# Side-chain preferences of an antibody Fv against a helical domain from *Lasallia pustulata*

The target, a tetratricopeptide-like helical domain, had the sequence: MAALAATYHQQGQSKEAEEIYIEVLELRKEVLIEVLELRKEVLGEKHPDTIRSMASLAAIYYQQDRSKEAEEIYVEVLELRKEVLDEKHPDTIQSMADLAATYHQQGRSKEAEEVKLEVLDLRKEVLGSIKGG

The starting antibody Fv had the sequence: VH: DVQLQESGPSLVKPSQTLSLTCSVTGDSITRGYLSWIRKFPGNRLEYMGYVLSKYDINYNPSLKSRISITRDTSKNQYYLDLNSVTTEDTATYYCANIKEDYWGQGTLVTVSA VL: DIVLTQSPATLSVTPGNSVSLSCRASQSVVSRLHWYQQKSHESPRLLIKYASESASGIPSRFSGSGSGTDFTLSINSVETEDFGMYFCQQDLNGKWTFGGGTKLEIK

A model of the two together, with the target as the first chain:
Amino acid sequence: MAALAATYHQQGQSKEAEEIYIEVLELRKEVLIEVLELRKEVLGEKHPDTIRSMASLAAIYYQQDRSKEAEEIYVEVLELRKEVLDEKHPDTIQSMADLAATYHQQGRSKEAEEVKLEVLDLRKEVLGSIKGG
Amino acid sequence: DVQLQESGPSLVKPSQTLSLTCSVTGDSITRGYLSWIRKFPGNRLEYMGYVLSKYDINYNPSLKSRISITRDTSKNQYYLDLNSVTTEDTATYYCANIKEDYWGQGTLVTVSA
Amino acid sequence: DIVLTQSPATLSVTPGNSVSLSCRASQSVVSRLHWYQQKSHESPRLLIKYASESASGIPSRFSGSGSGTDFTLSINSVETEDFGMYFCQQDLNGKWTFGGGTKLEIK
């Protein structure tokens, strides 16, 4: 709740907009759970669109300051993206960044920093590869 | 129409585990806030907890680690396990999907030596 | 923990009169406050959802208002079938609670 309120103040939102945003997040969560179930059945658990839905759901929990639920999903997303893509794919690296942000929300500063440093190193390696090509 | 029905023992001894089953007909339990609520003899209601998905399971903090809510989608059932009961757990227990306003009829469970 | 405090605990009313029931939250629940009715030997029934939206099939004499921490259930022209228990319930962020209830009884 505090993180959500801080987000609204950063955006210059009124009290009424904050109340609407909170309710919209709950509705989006319910829709995303339904979409995820459907995509698992129709596309499969390892399909990129299914994994993207999982990441979107984790982001909702993160925005609600429910970092434990967000972490559980982001860990699964990271594992799936490592398997389906590779460790240096931009989406896999983004999943690592999402997990680091989740650790930070939990107050796990050392774990968050370790992952952020790894993300930085991987992004430098990817950028260097593009320039070298 | 959707129907929910509680089943399980009506008498449980102190320190035992209270185990109840909610059987659902007329709709699948694959989604929805699958909840347990209880009414104490003084007519107070307590929300015990819900399961929505493997990622979203929440329990009333007053029940701490005593409570477990699980589901079996192949049987279209979900369950309440309440450990280490005392006489203060005597209540009428309801299973419900409160967002859809579907309630079981309730089952009285008495905890007595 | 969000505590919902209902007042009064008991409300005696003559049929035909109007009443208001109060629910106060210990911290803001935005508009995620719902009202239930429970008659003797029945399961609870949803009356008002999201502070002010009538549930399906609920008579228009029931209405809700408020946001944040202070909420009211109003019953215009109470009927004999309305006697029983009334509960508020909040569902913010997965830690859902009920209020202690208000008993509506015949005067």
């Amino acid at each position: 709740m505090a993180a959500l309120a801080a987000t609204y103040h950063q955006q210059g939102q009124s009290k009424e907009a904050e109340e609407i945003y909170i309710e919209v997040l709950e509705l989006r969560k319910e829709v995303l759970i339904e979409v995820l179930e459907l995509r698992k059945e129709v596309l499969g658990e390892k399909h990129p669109d299914t994994i993207r839905s999982m990441a979107s759901l984790a982001a909702i929990y993160y925005q609600q300051d429910r970092s434990k639920e967000a972490e559980e999903i982001y860990v699964e997303v990271l594992e799936l993206r490592k398997e389906v893509l590779d460790e240096k794919h931009p989406d896999t690296i983004q999943s690592m960044a999402d997990l680091a942000a989740t650790y930070h929300q939990q107050g796990r500063s050392k774990e968050a920093e370790e992952v952020k440093l790894e993300v930085l190193d991987l992004r430098k390696e990817v950028l260097g590869s593009i320039k070298g090509g | 129409d959707v129907q929910l029905q509680e089943s399980g023992p009506s008498l449980v001894k102190p320190s035992q585990t209270l185990s109840l089953t909610c059987s659902v007909t007329g709709d699948s339990i694959t989604r929805g806030y699958l909840s347990w609520i209880r009414k104490f003899p003084g007519n107070r209601l307590e929300y015990m907890g819900y399961v929505l998905s493997k990622y979203d399971i929440n329990y009333n903090p007053s029940l701490k680690s005593r409570i477990s809510i699980t589901r079996d989608t192949s049987k279209n059932q979900y369950y309440l396990d309440l450990n280490s009961v005392t006489t203060e757990d005597t209540a009428t227990y309801y299973c419900a999907n409160i967002k859809e306003d579907y309630w079981g009829q309730g089952t009285l469970v008495t905890v007595s030596a | 923990d969000i505590v919902l405090t209902q007042s009064p605990a008991t409300l005696s009313v003559t049929p035909g009169n109007s009443v208001s029931l109060s629910c106060r939250a210990s911290q803001s629940v935005v508009s995620r406050l719902h009202w239930y009715q429970q008659k003797s030997h029945e399961s609870p029934r949803l009356l008002i959802k999201y502070a002010s939206e009538s549930a399906s099939g609920i008579p228009s004499r029931f209405s809700g208002s408020g946001s944040g921490t202070d909420f009211t259930l109003s019953i215009n022209s109470v009927e004999t079938e309305d006697f029983g228990m009334y509960f508020c319930q909040q569902d913010l962020n997965g830690k859902w609670t009920f209020g202690g209830g208000t008993k509506l009884e015949i005067k």

Numbering runs sequentially along each chain. Binder residues are labelled HC (heavy chain) or LC (light chain), and unlabelled residues belong to the target. All structures and effects on binding were computed rather than measured.

The site was largely helical and rich in glutamate. In the starting model, HC R31, HC K54 and HC K99 formed salt bridges with E34, E76 and E30, respectively, while HC D56 paired with K29 and R66. LC V30 rested against E19.

## CDR-H2 and the neighbouring loops

The first mutant, HC Y50I/Y55N, replaced two CDR-H2 tyrosines. HC Y50 had grazed R66, while HC Y55 had lain against E72 and I73 and hydrogen-bonded to E76. In the model, the pair appeared to impair binding. No reliable pose emerged, so the loss of aromatic surface was only a possible cause.

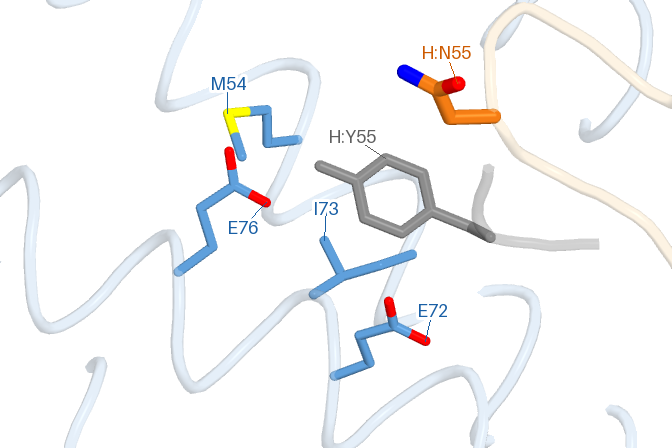
HC Y55N is overlaid on the earlier pose near M54, E72, I73 and E76, with the old side chain gray, the new one orange and target residues blue. The close-ups each come from a single predicted structure, whose polar contacts are dashed; the text goes by what most predictions agree on, which may be fewer bonds.

HC L52F/LC R32K altered a CDR-H2 leucine that lay against I33 and a CDR-L1 arginine that brushed E26. The change increased the predicted affinity, and this mutant became the current lead. HC F52 covered both E30 and I33, and LC K32 formed a salt bridge with E23. The pose also shifted: HC Y33 settled against E30, HC K99 paired with E26, and HC Y55 moved over to K40. Broader packing and the new charge pair may both have helped, although their effects were not separated.

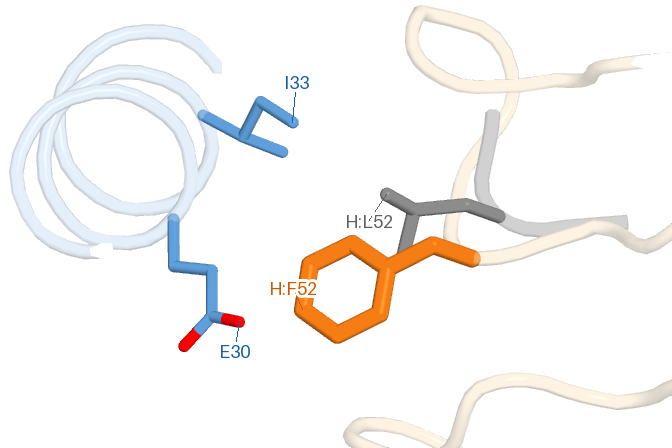
HC L52F is shown with E30 and I33.

HC R31Y/Y55L removed the CDR-H1 salt bridge to E34 and a tyrosine that now touched I33, L36, K40 and L57, with a hydrogen bond to K40 and a backbone hydrogen bond with Y61. With both substitutions in place, the binder was predicted to bind far worse. It could not be placed with confidence. Tyrosine lacks the charge to complement E34, and leucine probably filled less of the space between the helices.

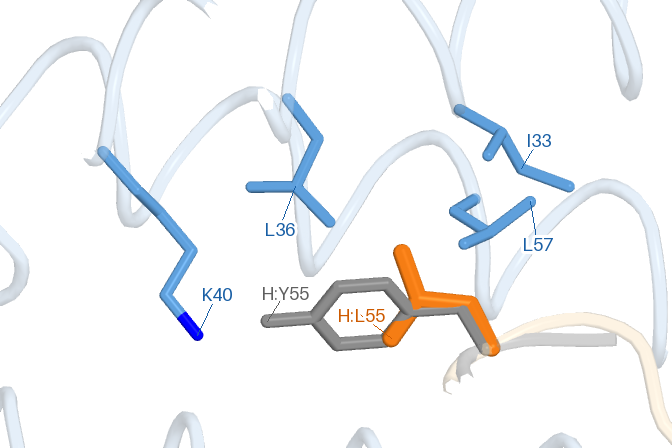
HC Y55L is overlaid on the earlier pose among I33, L36, K40 and L57.

HC Y55F/E100L took only the hydroxyl from that tyrosine and replaced a CDR-H3 glutamate that had no persistent target contact. This mutant was modelled as a far worse binder than the current lead. Its pose was uncertain. The hydroxyl may have mattered, but so may the glutamate, since a residue can shape a loop without touching the target.

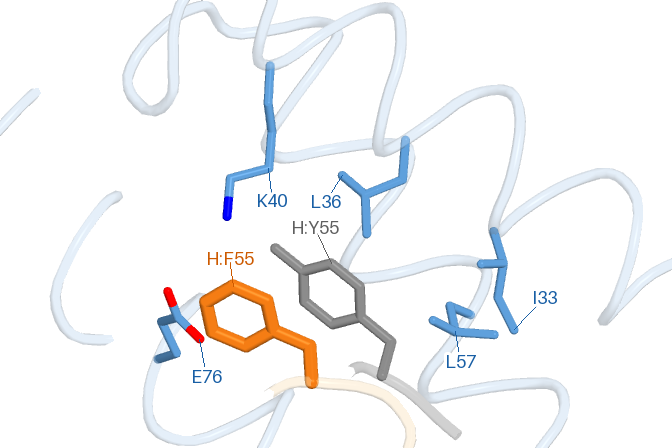
HC Y55F is overlaid on the earlier pose near I33, L36, K40, L57 and E76.

HC R31L/Y55L put leucine in place of both the arginine paired with E34 and the tyrosine beside L36 and K40. Predicted binding was severely impaired, and no dependable pose was found. The resemblance to HC R31Y/Y55L suggested that the salt bridge, the tyrosine or both were important.

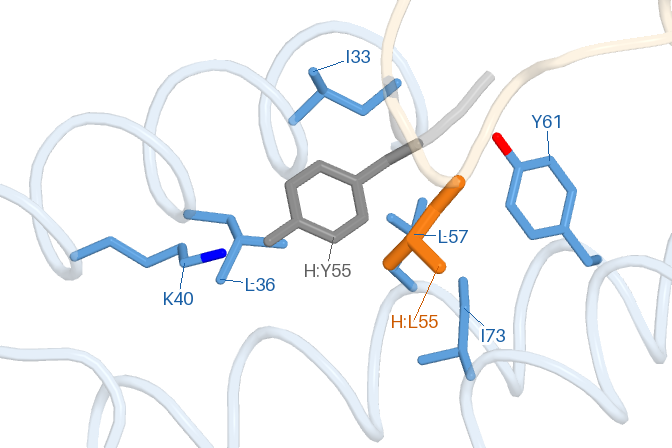
HC Y55L is overlaid on the earlier pose with I33, L36, K40, L57, Y61 and I73.

## Polar contacts across both chains

HC Y33A/LC S31K replaced a CDR-H1 tyrosine that hydrogen-bonded to E26, K29 and E30 and a CDR-L1 serine that hydrogen-bonded to E19. The modelled pair appeared to weaken binding sharply, leaving the pose unresolved. Lysine seemed chemically suited to E19, whereas alanine could reproduce neither the ring's packing nor its hydrogen bonds. The tyrosine's loss was therefore the likelier cause, though it was not isolated.

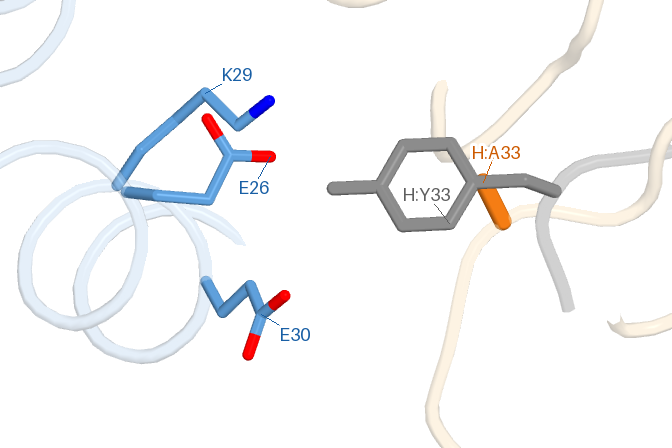
HC Y33A is shown with E26, K29 and E30.

HC N58L/LC K32N changed a CDR-H2 asparagine that hydrogen-bonded to E69 and the lysine paired with E23. Together they greatly decreased the predicted affinity. No trustworthy complex was obtained. Giving up a positive charge and presenting a hydrocarbon side chain to a charged surface could each have been costly.

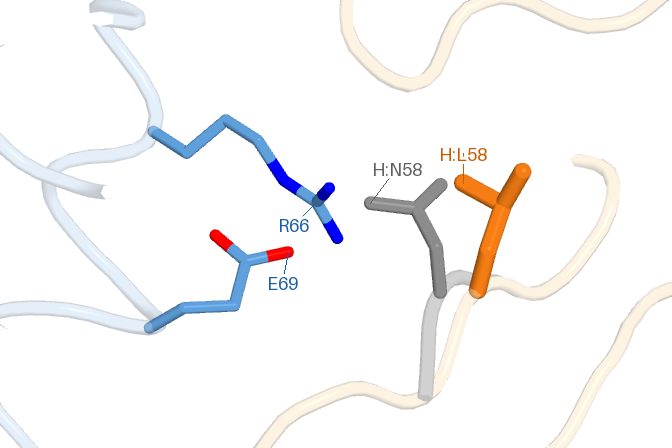
HC N58L is shown beside R66 and E69.

LC K95R exchanged the CDR-L3 lysine that hydrogen-bonded to the backbone of D65, in a target loop. With arginine in place, the binder was expected to bind about as well as before, and the current lead was retained. The arginine made no lasting target contact, which suggested that the hydrogen bond contributed little in this design.

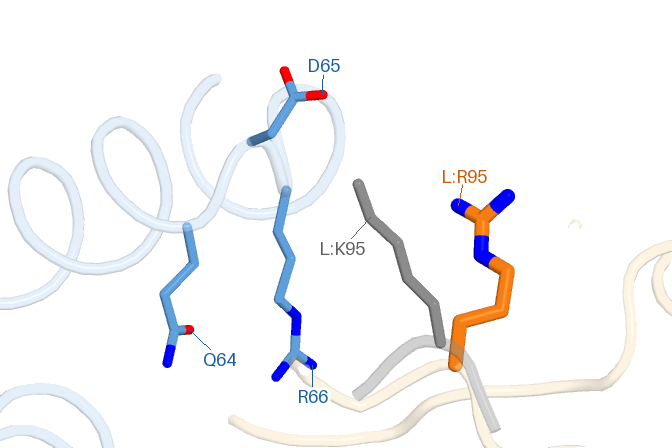
LC K95R is shown near Q64, D65 and R66.

HC K54E/Y55D introduced adjacent acids into CDR-H2, where the lysine had sat close to the like-charged K40 and the tyrosine had packed between helices. The mutant was predicted to be a much poorer binder than the current lead, and its placement was unreliable. Any attraction to K40 may have been outweighed by losing the ring and adding negative charge near E37.

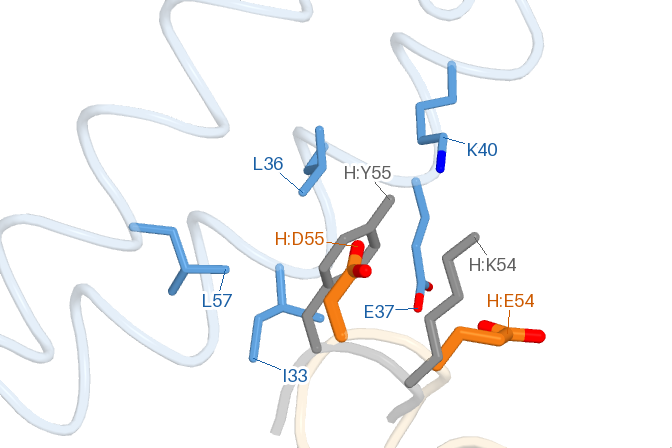
HC K54E/Y55D is overlaid on the earlier pose near I33, L36, E37, K40 and L57.

HC Y55F/LC K95P removed the tyrosine hydroxyl near K40 and the lysine that reached the D65 backbone. Computed binding was greatly impaired, with no well-defined pose. Both mutants containing HC Y55F had now fared badly, hinting that a ring alone was insufficient, but proline could independently have distorted CDR-L3.

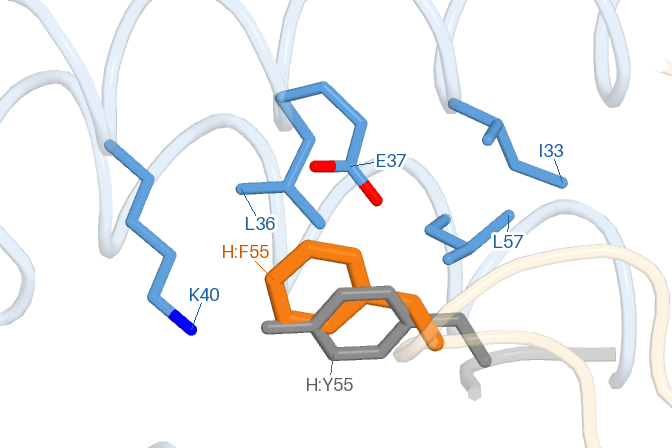
HC Y55F is shown with I33, L36, E37, K40 and L57.

HC Y50L/LC S31Y replaced the residues that hydrogen-bonded to R66 and E19, respectively. In the model, the combination appeared highly damaging to binding, and it gave no credible pose. Leucine could not hydrogen-bond to R66 through its side chain, and a bulky ring may have fitted poorly beside E19.

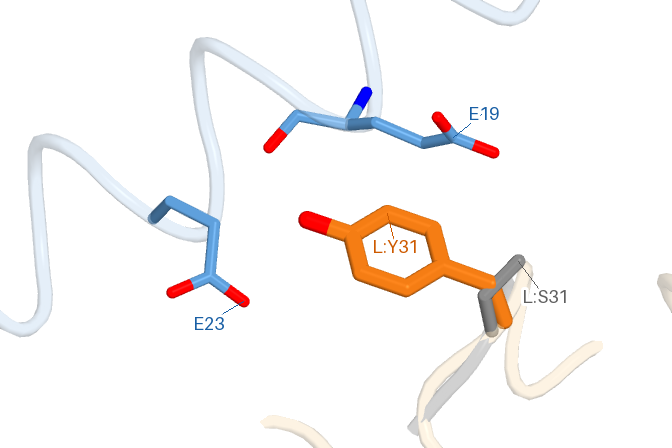
LC S31Y is overlaid on the earlier pose near E19 and E23.

## The glutamate-rich helix and the loop around R66

HC Y33L/I57V altered the tyrosine that engaged E26, K29 and E30, along with a CDR-H2 isoleucine that only skimmed R66 and E69. The change lowered the predicted affinity steeply, and the pose could not be established. Because the valine substitution was conservative, the result pointed towards HC Y33. Leucine, like alanine, offered no polar group to this charged patch.

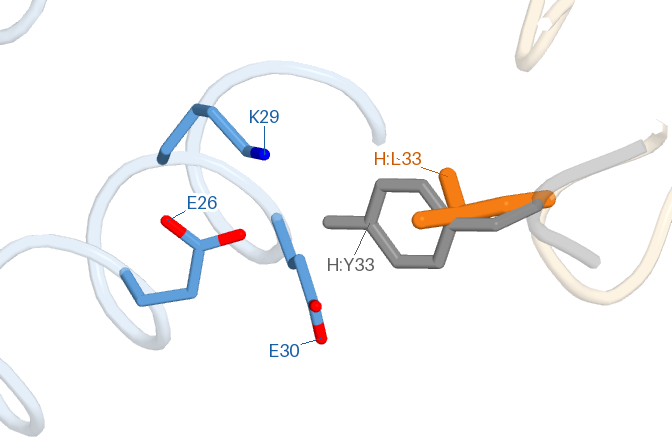
HC Y33L is overlaid on the earlier pose with E26, K29 and E30.

HC S53G/I57F changed two CDR-H2 residues with marginal contacts, the serine near I33 and E37 and the isoleucine near R66 and E69. With these in place, the binder was expected to bind worse. No convincing pose resulted, and the faint original contacts did not explain the decline. Either added flexibility or added bulk could have disturbed the loop.

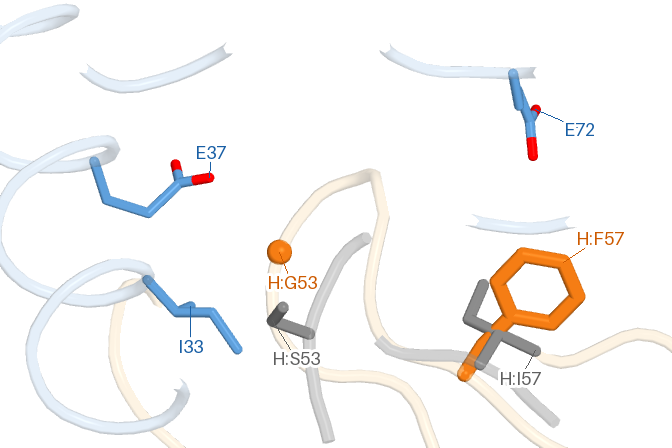
HC S53G/I57F is shown with I33, E37 and E72.

HC K99H replaced the CDR-H3 lysine that formed a salt bridge with E26. This mutant was modelled as a weaker binder than the current lead. The histidine held no stable target contact, the pose shifted, and both HC Y33 and HC F52 lost their packing against E30. Histidine is shorter and mostly neutral, so the lysine's reach and charge had probably helped to seat its neighbours as well.

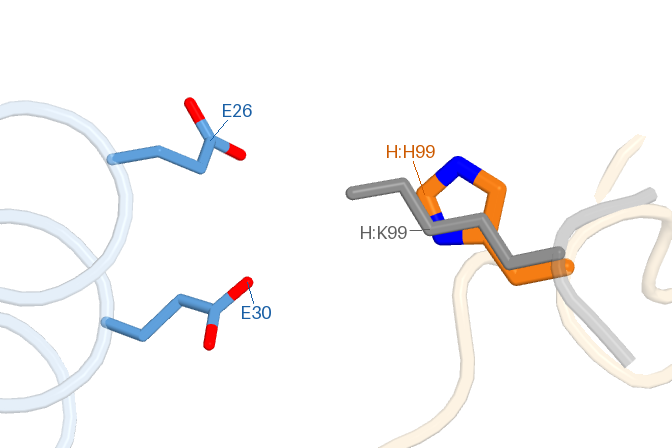
HC K99H is shown near E26 and E30.

## CDR-L1 and CDR-H2 at the margins of the site

HC N58Y/LC V30T replaced the asparagine bonded to E69 and a CDR-L1 valine nestled against E18, E19 and I22. Predicted binding was strongly impaired, and the binder's position was uncertain. Tyrosine may have been too large beside the target loop, or threonine too polar for the contact with I22.

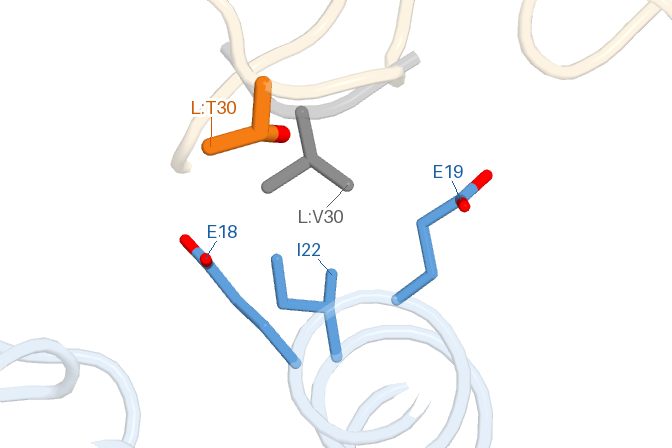
LC V30T is shown with E18, E19 and I22.

HC N58S/LC S31R changed the residues that hydrogen-bonded to E69 and E19, respectively. The modelled pair appeared to enhance binding and became the current lead. LC R31 lay along E19 and formed a salt bridge with it, while HC S58 merely grazed R66. The charge pair was the likelier source of the gain, though it was not tested alone. The earlier lysine at this LC position had been coupled to HC Y33A, which could have masked a similar benefit. The hydrogen bond to E69 was apparently dispensable.

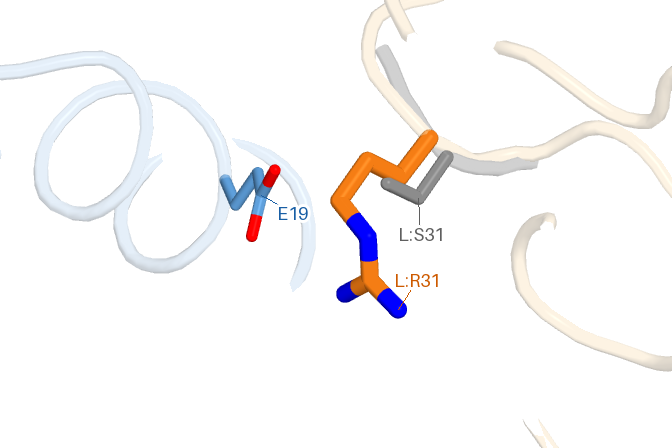
LC S31R is shown with E19.

HC S53G, alone and on this new background, removed the serine side chain that lightly touched I33 and E37. It increased the predicted affinity and was carried forward. Glycine itself still made little contact, but HC K54 gained packing and a backbone hydrogen bond with E37 and no longer sat close to K40. HC I57 gained a backbone hydrogen bond with R66. HC Y55 lost its hydrogen bond to K40 and its contact with L57, so neither was indispensable.

Glycine's conformational freedom probably let CDR-H2 settle more closely against the target. In hindsight, HC I57F was the likelier liability in HC S53G/I57F, although the backgrounds differed.

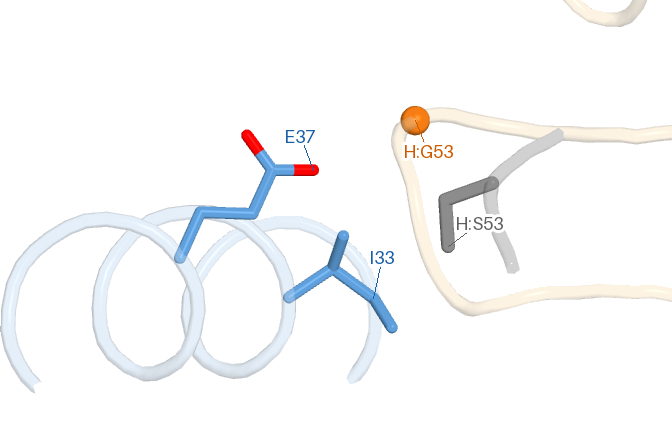
HC S53G is shown beside I33 and E37.

## The assembled interface

The best design overall carried HC L52F/S53G/N58S and LC S31R/R32K. It was predicted to bind far better than the starting Fv, and its interface was modelled with confidence.

Its sequence was: VH: DVQLQESGPSLVKPSQTLSLTCSVTGDSITRGYLSWIRKFPGNRLEYMGYVFGKYDISYNPSLKSRISITRDTSKNQYYLDLNSVTTEDTATYYCANIKEDYWGQGTLVTVSA VL: DIVLTQSPATLSVTPGNSVSLSCRASQSVVRKLHWYQQKSHESPRLLIKYASESASGIPSRFSGSGSGTDFTLSINSVETEDFGMYFCQQDLNGKWTFGGGTKLEIK

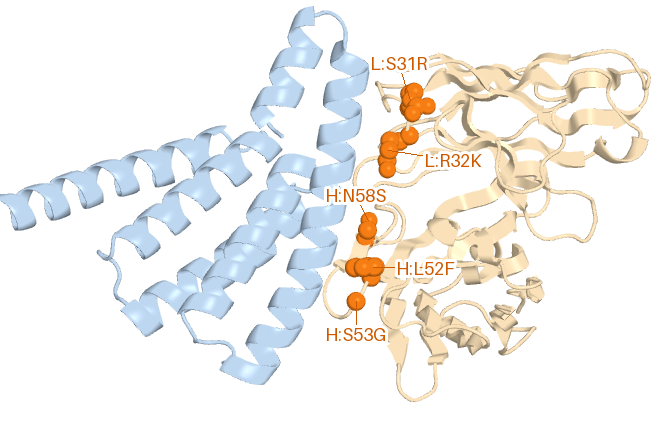
The final complex is shown with the target pale blue, the binder pale orange and the side chains that differ from the start as orange spheres.

The predictions favoured long, positively charged side chains along the target's row of glutamates: LC R31 at E19, LC K32 at E23, HC K99 at E26 and HC R31 at E34. The basic patch of K29 and R66 was met by HC D56, which was never varied, and by hydrogen bonds from HC Y50.

Among these charges, the models favoured tyrosine at HC 33 for E26, K29 and E30, phenylalanine at HC 52 over E30 and I33, and tyrosine at HC 55 against L36, E37 and K40. LC V30 and LC L92 provided nonpolar cover for I22. Within CDR-H2, glycine was preferred at HC 53, and a small polar residue suited HC 58.

The predictions argued against removing the positive charges facing the glutamates, replacing HC Y33, HC Y50 or HC Y55, introducing acids at HC 54 and HC 55, and adding bulk at HC 57 or HC 58. Most of these cautions rested on paired substitutions. The clearest evidence for individual positions supported lysine at HC 99 and glycine at HC 53.